The binder covers a largely helical patch of the gammaproteobacterial acyl carrier protein AcpXL, where hydrophobic side chains lie among acidic ones, along with the neighboring loops. It is a 122-residue nanobody, and both chains are numbered sequentially, not by an antibody scheme. However plausible they look, the structures and binding effects here are computed, not measured.

Target: MTTLERLQALLVKHNQVTHGDLVPAASLEALGLDSMDTIDLLFNIEDEFNITVPRDQAPLKTLQDVVDYIDRLVSEQHVQPAIEERGP

Starting nanobody: QVQLQESGGGLVQAGGSLRLSCAASGTISSANIMGWYRQAPGKEREFVATITRRGGTKYADSVKGRFTISRDNAKNTVYLQMNSLKPEDTAVYYCAVEELLPGTFFDFDTYWGQGTQVTVSS

The predicted pose of the binder on its target:
């Protein structure tokens, strides 16, 4: 699954939002998450992607901004290369 | 401002238990994460456990199954129950409160306690 698809699943499962509203350009403000929902989402993201989200991050405005941020954190924090197909 | 007071540290034999407490005073919004971090001599501070107001928890792998974080929202107090203690758990334990800035996504102010020493002897 893509990062976007995984994030959409978390939001649908935990935050009472409709999947159709979760397009990449969707405004995070328009999703209607209160501050405690936002904190819970943070924990769900950290668990799902096995990352630690820094608490001094840059502003995030859209769902795609969150996706891009998650992808960057995964890249930075999962430094071990996978042993994929790389056989000789 | 938020002020944090840790208590409950001390000297304990390996296999023993301790319970840490941290009371937060001052003005704190309900949108906060409370947690415990520790720093052993010569090492960087490391994450131990965090808990949300609604009871979501995270633990470092090294303490899962042995430590339990809990909180009393009415007292703005977080606890760390530490069981099956090992010498490698020896560290200064710091309480932290992370307050989500209103109207933001993942932008927090963080407040730290002064730390309490935990020493586990063999």
């Amino acid at each position: 699954m893509t990062t976007l698809e995984r994030l959409q699943a978390l939001l649908v499962k935990h935050n009472q939002v409709t999947h159709g509203d979760l397009v990449p350009a969707a405004s995070l403000e328009a999703l209607g998450l209160d501050s405690m929902d936002t904190i819970d989402l943070l924990f769900n993201i950290e668990d799902e992607f096995n990352i630690t989200v820094p608490r001094d991050q840059a502003p995030l405005k859209t769902l795609q901004d969150v996706v891009d941020y998650i992808d960057r954190l995964v890249s930075e924090q999962h430094v071990q290369p996978a042993i994929e197909e790389r056989g000789p | 401002q938020v002020q944090l007071q840790e208590s409950g540290g001390g000297l304990v034999q390996a296999g023993g238990s301790l319970r840490l407490s941290c009371a937060a005073s001052g003005t704190i919004s309900s949108a906060n994460i409370m947690g415990w971090y520790r720093q052993a001599p010569g090492k960087e501070r490391e994450f131990v456990a965090t808990i949300t107001r609604r009871g979501g928890t995270k633990y470092a792998d090294s303490v899962k199954g042995r430590f339990t974080i809990s909180r009393d929202n009415a007292k703005n107090t977080v606890y760390l129950q530490m069981n099956s203690l090992k010498p490698e758990d020896t560290a200064v334990y710091y309480c932290a409160v992370e307050e989500l800035l209103p109207g933001t996504f993942f932008d927090f102010d963080t407040y730290w306690g002064q730390g309490t020493q935990v020493t586990v002897s063999s």

At the start, CDR1 and CDR2 meet the target helix running from Ser35 to Glu46, while CDR3 lays three phenylalanines against hydrophobic residues and reaches target Arg55. Each mutant is made from the current lead, initially this design.

## Mutant 1

Problem: Would you expect Ser30→Gln + Thr104→Ile + Phe106→Gln to loosen the binder's hold?

Solution: Yes, it is predicted to loosen. Binder Phe106 rests against target Thr38, Leu42, Ile45 and Val53, whereas glutamine meets only target Gln57. The other edited positions make little contact, so lost hydrophobic packing is the likeliest cause, though it is not isolated.

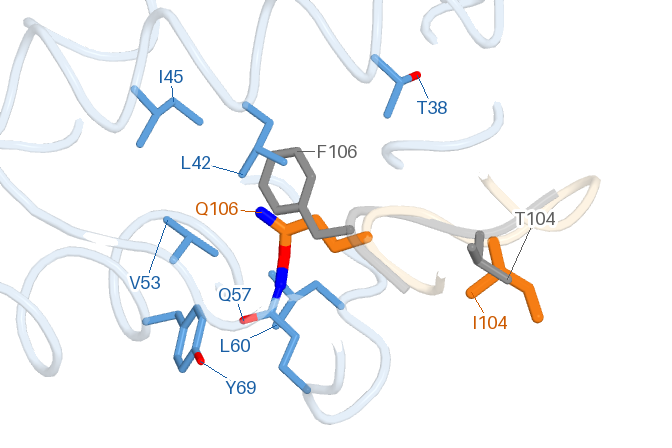
Phe106→Gln and Thr104→Ile near target Thr38, Leu42 and Gln57, with old side chains gray, new ones orange and target residues blue. These views use one predicted model apiece and draw its polar contacts as dashes; some don't hold up in repeat predictions, and the text doesn't count them.

## Mutant 2

Problem: Predict the consequence of Ala31→Val + Ile33→Leu + Arg54→Ser for target engagement.

Solution: Probably much weaker engagement. Binder positions 31 and 33 keep their partners, but Ser54 offers just a hydrogen bond to target Asp40, where arginine forms salt bridges with target Asp37 and Asp40. Losing that charge pairing plausibly hurts, though the other edits may contribute.

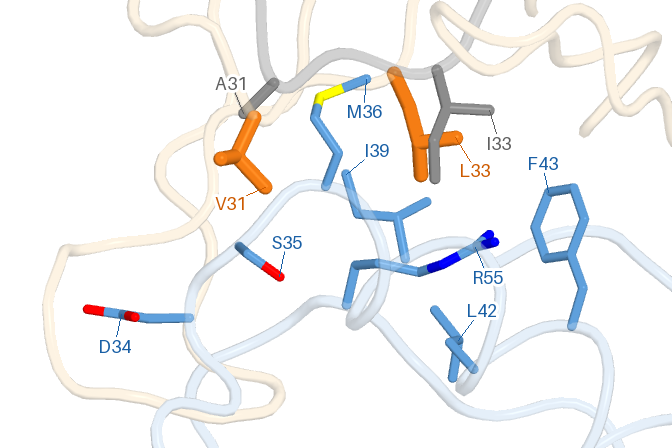
Ile33→Leu and Ala31→Val beside target Ser35, Ile39 and Phe43.

## Mutant 3

Problem: Evaluate Thr52→Ser: better binder, worse binder, or equivalent?

Solution: A better binder, as modelled, and it becomes the current lead. Without its methyl group, the side chain leaves target Ile39 but stays against target Phe43, while binder Lys58 gains a hydrogen bond to the backbone of target Ile51. The smaller residue may let CDR2 settle more comfortably.

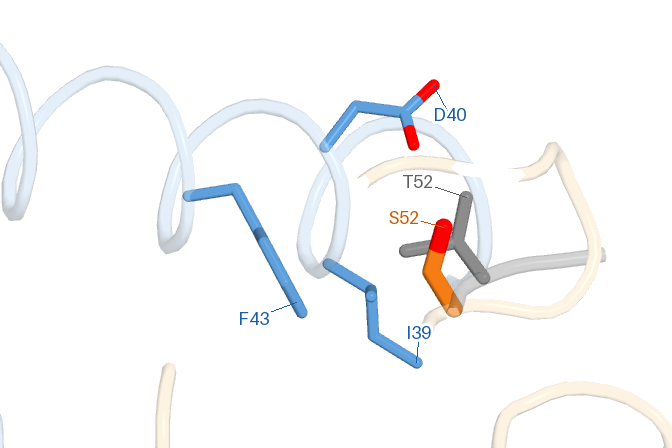
Thr52→Ser with target Ile39, Asp40 and Phe43.

## Mutant 4

Problem: Would you expect Ser52→Thr + Asp107→Asn + Thr110→Ile to loosen the hold?

Solution: Yes, the computed hold loosens. Binder Thr52 regains target Ile39, and binder Asn107 adds contacts with target Gln57 and the Ala58 backbone. Extra contacts need not help. Undoing the serine edit is a reasonable suspect, but it comes with two others.

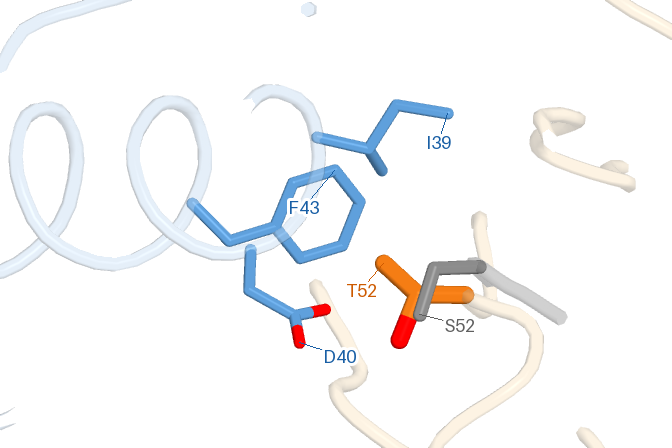
Ser52→Thr with target Ile39, Asp40 and Phe43.

## Mutant 5

Problem: Predict what Phe106→Asp does to target engagement.

Solution: Weaker engagement is expected. The ring's contacts with target Thr38, Leu42 and Ile45 give way to a hydrogen bond with the target's Ala58 backbone. A short, charged side chain seems a poor substitute on this greasy surface, echoing the glutamine in mutant 1.

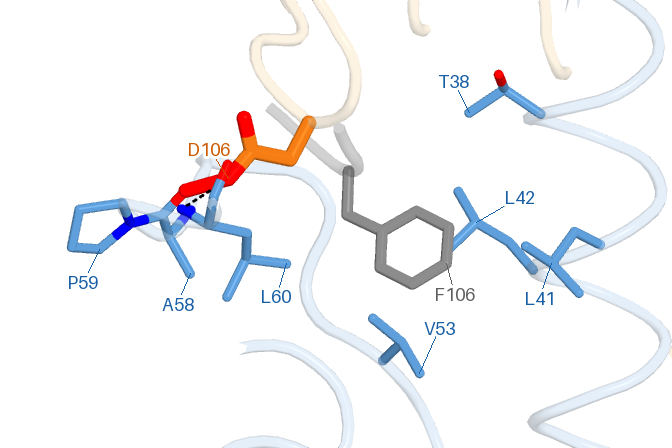
Phe106→Asp near target Thr38, Leu42 and Ala58.

## Mutant 6

Problem: Evaluate Ser52→Pro + Leu100→Glu + Phe105→Thr: better, worse, or equivalent?

Solution: A far worse binder, by prediction. Binder Thr105 keeps target Leu28 but loses target Leu33, Thr38 and Leu41. Binder Glu100 trades packing for hydrogen bonds to target Ser35 and Thr38. Reduced hydrophobic coverage could explain the drop, and proline may also strain CDR2.

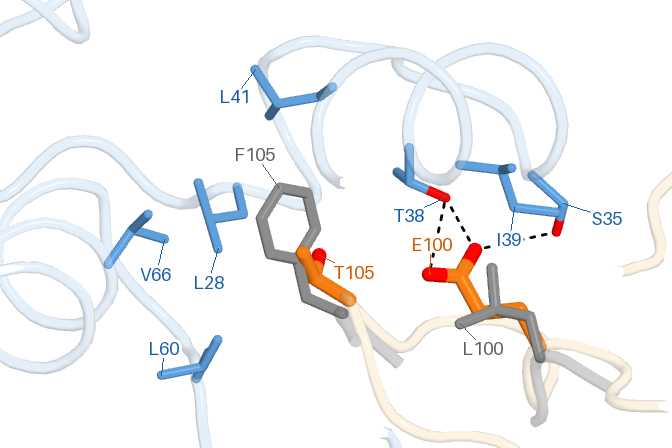
Phe105→Thr and Leu100→Glu with target Leu28, Ser35, Thr38 and Leu41.

## Mutant 7

Problem: Would you expect Arg53→Tyr + Arg54→Gly + Asp107→Thr to loosen the hold?

Solution: Yes, the predicted hold is far looser. Binder Tyr53 still meets target Met36, and position 107 stays peripheral, but Gly54 has no lasting contact. Suspicion again falls on the missing salt bridges to target Asp37 and Asp40.

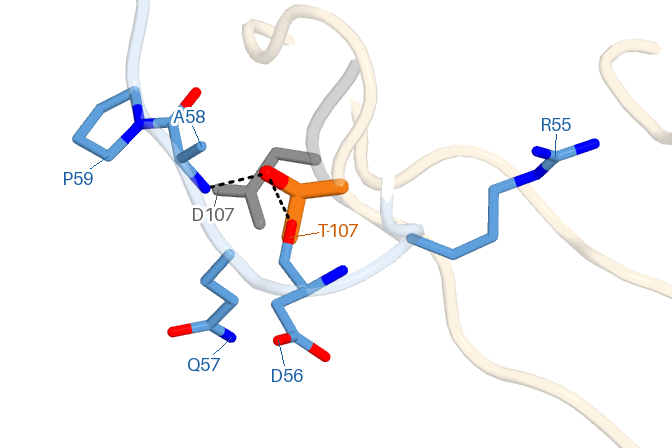
Asp107→Thr beside target Arg55 through Pro59.

## Mutant 8

Problem: Predict the consequence of Arg54→Trp for engagement.

Solution: Modelled engagement weakens. Tryptophan preserves the contact with target Met36 but cannot form salt bridges with target Asp37 and Asp40. This lone edit suggests that bulk cannot replace positive charge here.

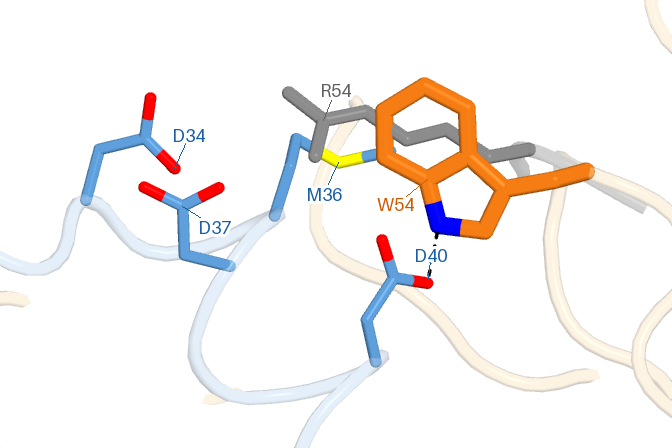
Arg54→Trp with target Met36, Asp37 and Asp40.

## Mutant 9

Problem: Evaluate Leu100→Glu: better, worse, or equivalent?

Solution: A worse binder is predicted. Leucine lies against target Ser35, Thr38 and Ile39, while glutamate only hydrogen-bonds to that threonine. The bond may not repay the cost of bringing a negative charge toward an already acidic helix.

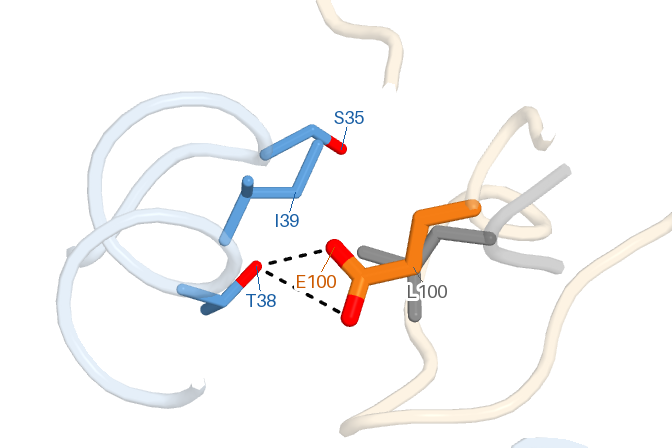
Leu100→Glu with target Ser35, Thr38 and Ile39.

## Mutant 10

Problem: Would you expect Ser52→Gln + Leu100→Ile + Phe106→Tyr to loosen the hold?

Solution: Yes, it is predicted to loosen greatly. The nanobody cannot be placed reliably on the target, so contacts cannot explain the result or single out an edit.

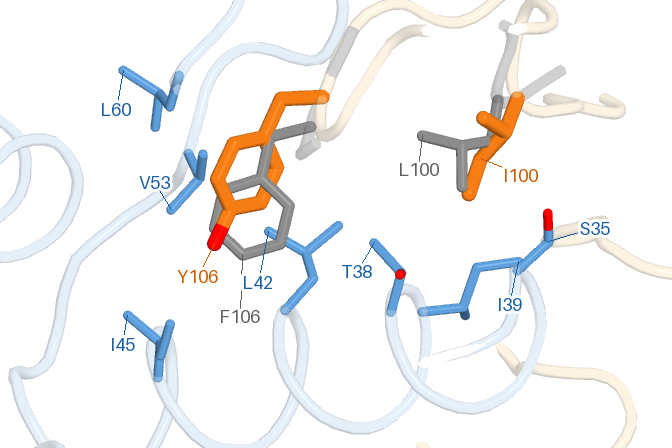
Phe106→Tyr and Leu100→Ile with target Thr38, Ile39 and Leu42.

## Mutant 11

Problem: Predict how Ile33→Leu + Thr57→Ser + Leu100→Pro affects engagement.

Solution: Weaker engagement is expected. Binder Leu33 keeps its partners, but Pro100 loses target Thr38. Elsewhere, binder Ser52 leaves target Phe43, and binder Lys58 loses its bond to target Ile51, although Phe105 in CDR3 finds new contacts. The interface seems to shift, with no one edit clearly responsible.

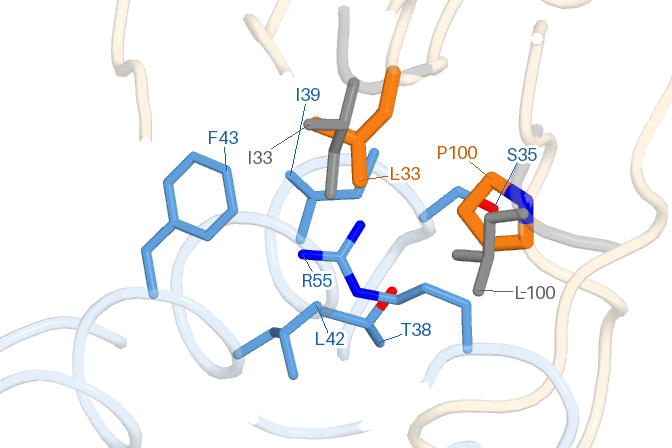
Ile33→Leu and Leu100→Pro near target Thr38, Ile39 and Phe43.

## Mutant 12

Problem: Evaluate Asn32→Arg: better, worse, or equivalent?

Solution: A worse binder, as computed. Either residue only grazes target Ile39, so local contacts offer no explanation. The effect may be indirect: CDR3 gains contacts with target Ala58 and Tyr69 while losing some with target Ser35, Thr38 and Ile39.

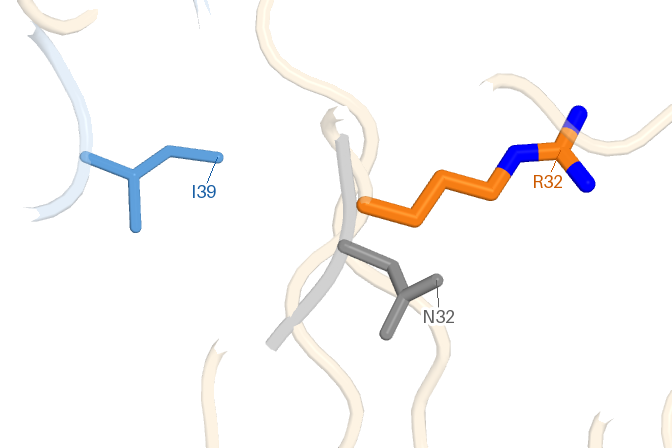
Asn32→Arg beside target Ile39.

## Mutant 13

Problem: Would you expect Thr57→Asn to loosen the hold?

Solution: No, the predicted hold is about the same. Both side chains merely brush target Phe43, apparently leaving little to gain or lose. The current lead keeps threonine.

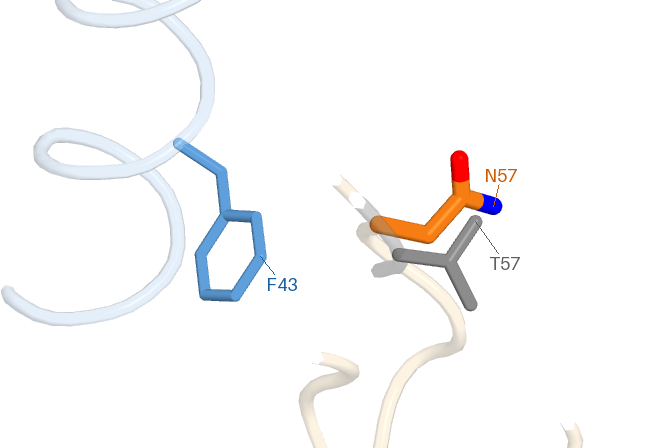
Thr57→Asn beside target Phe43.

## Mutant 14

Problem: Predict the consequence of Thr50→Val + Ser52→Arg + Leu100→Asn for engagement.

Solution: Much weaker engagement is predicted. Yet binder Arg52 gains a salt bridge to target Asp40, binder Val50 meets target Phe43, and binder Asn100 hydrogen-bonds to target Ser35 while losing target Thr38. These contacts hardly explain the drop, though arginine may crowd a position suited to serine.

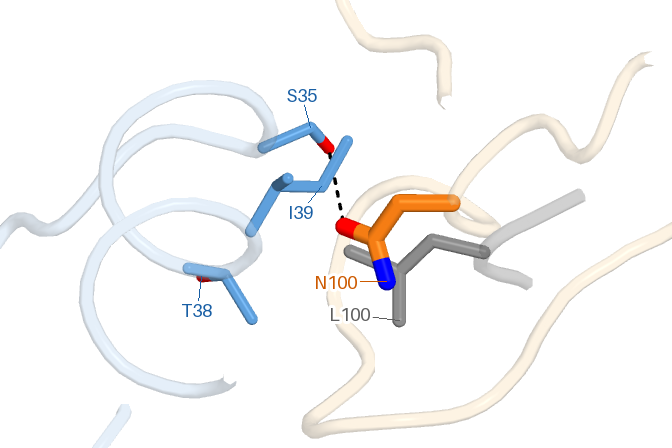
Leu100→Asn with target Ser35, Thr38 and Ile39.

## Mutant 15

Problem: Evaluate Ser30→Asn + Glu98→Asp + Leu100→Lys: better, worse, or equivalent?

Solution: A better binder is predicted, and all three edits join the current lead. Binder Asn30 stays peripheral, Asp98 preserves the salt bridge to target Arg55, and binder Lys100 retains only target Ser35. Binder Phe105 shifts toward target Ser27, Leu60 and Lys61. Lysine may suit the acidic helix, but no edit can take the credit alone.

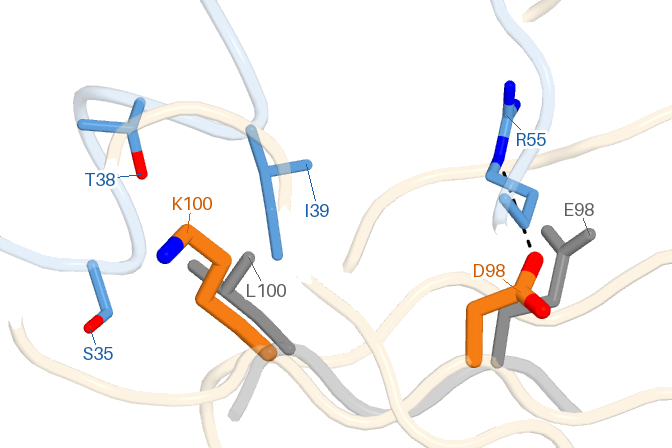
Leu100→Lys and Glu98→Asp with target Ser35, Ile39 and Arg55.

## Mutant 16

Problem: Would you expect Thr57→Met to loosen the hold?

Solution: No, the modelled hold is essentially unchanged. Even this longer side chain only skims target Phe43, suggesting a tolerant position at the rim. The edit is not kept.

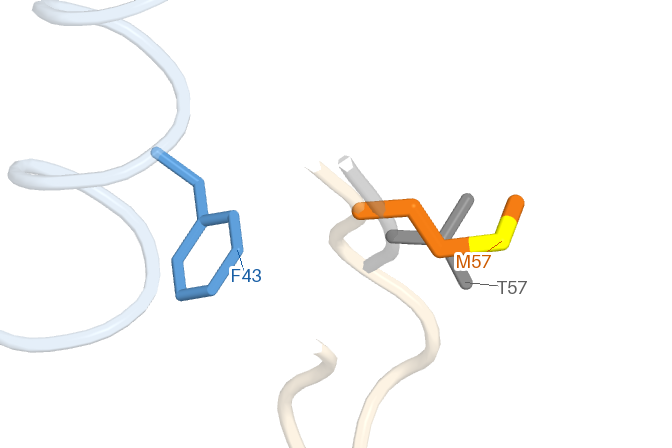
Thr57→Met beside target Phe43.

## Mutant 17

Problem: Predict what Lys58→His does to engagement.

Solution: Stronger engagement is expected, making this the current lead. Histidine gives up the salt bridge to target Glu46 but still touches it, keeps hydrogen bonds to target Thr52 and the Ile51 backbone, and adds packing against target Phe43 and Thr52. Binder framework residue Phe47 also reaches target Thr52. A compact ring that both packs and hydrogen-bonds appears to outweigh the charge pair.

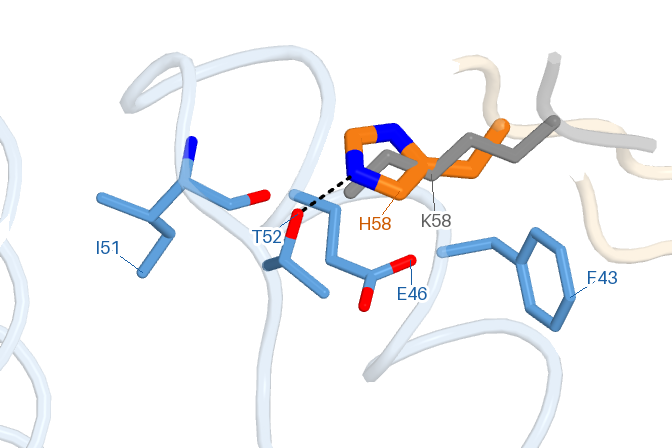
Lys58→His among target Phe43, Glu46, Ile51 and Thr52.

## Mutant 18

Problem: Evaluate Ala31→Ser: better, worse, or equivalent?

Solution: A worse binder, by prediction. Alanine touches target Ser35 and Met36, but serine loses the methionine. The added hydroxyl may be unwelcome beside that nonpolar side chain.

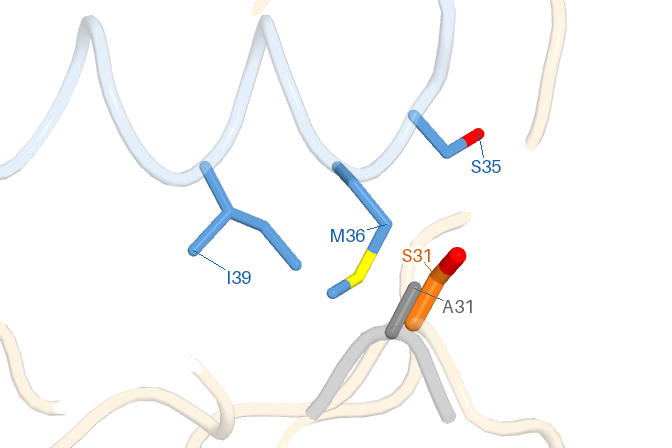
Ala31→Ser with target Ser35, Met36 and Ile39.

## Mutant 19

Problem: Would you expect Ser52→Thr + Gly56→Arg + Asp107→Asn to loosen the hold?

Solution: Yes, the computed hold loosens sharply. Binder Arg56 gains hydrogen bonds and a salt bridge to target Asp47, but binder Ala31, Phe47 and Thr50 lose packing, and Asn107 moves its hydrogen bond from the backbone of target Ala58 to that of Gln57. Replacing glycine may distort CDR2, though the other two edits also appear in mutant 4, itself predicted weaker.

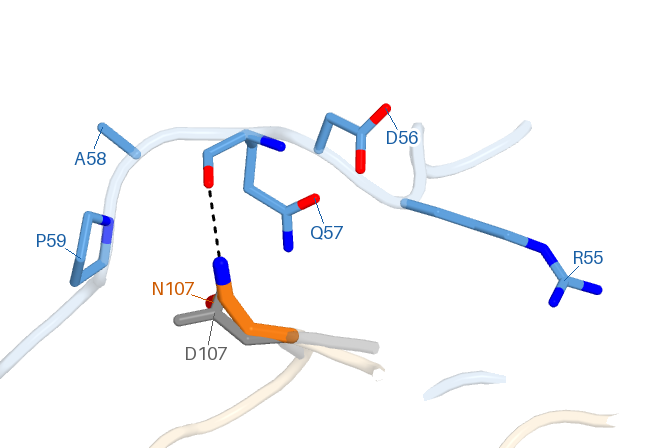
Asp107→Asn beside target Gln57 and Ala58.

## What the target wants

The best design is mutant 17, carrying Ser30→Asn + Thr52→Ser + Lys58→His + Glu98→Asp + Leu100→Lys. It is predicted to bind far better than the starting nanobody, with a confidently modelled interface.

Final nanobody: QVQLQESGGGLVQAGGSLRLSCAASGTISNANIMGWYRQAPGKEREFVATISRRGGTHYADSVKGRFTISRDNAKNTVYLQMNSLKPEDTAVYYCAVDEKLPGTFFDFDTYWGQGTQVTVSS

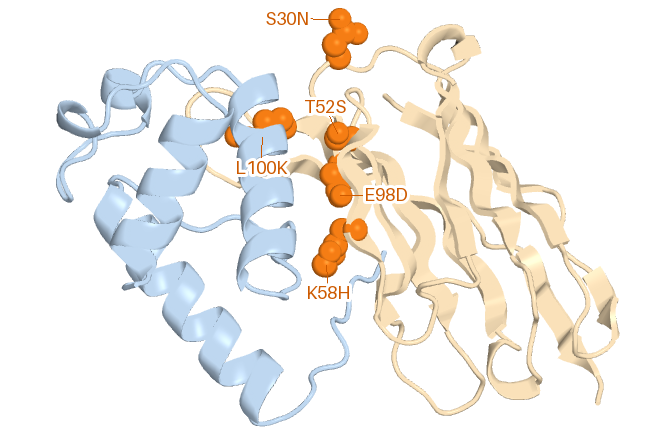
The final complex, with the target pale blue, the binder pale orange and side chains that differ from the start as orange spheres.

The predictions favor a hydrophobic center. Binder Phe105 covers target Leu28, Leu31 and Val66, binder Phe106 covers target Leu41, Leu42 and Ile45, and binder Ile33 and Phe108 share target Ile39. Of these, only Phe106 is tested by a lone edit.

Around that center, they favor arginine at binder position 54 for target Asp37 and Asp40, a small serine at 52 and a histidine at 58 against target Phe43, and alanine at 31 beside target Met36. Either acidic residue at binder position 98 pairs with target Arg55, lysine at 100 fits alongside its companion edits, and position 57 is tolerant.

They disfavor making binder Phe106 small and polar, removing the charge at 54, and placing glutamate at 100 or arginine at 32. Bulky residues at 52 or 56 also look risky even when they add salt bridges, though that evidence comes only from combined edits.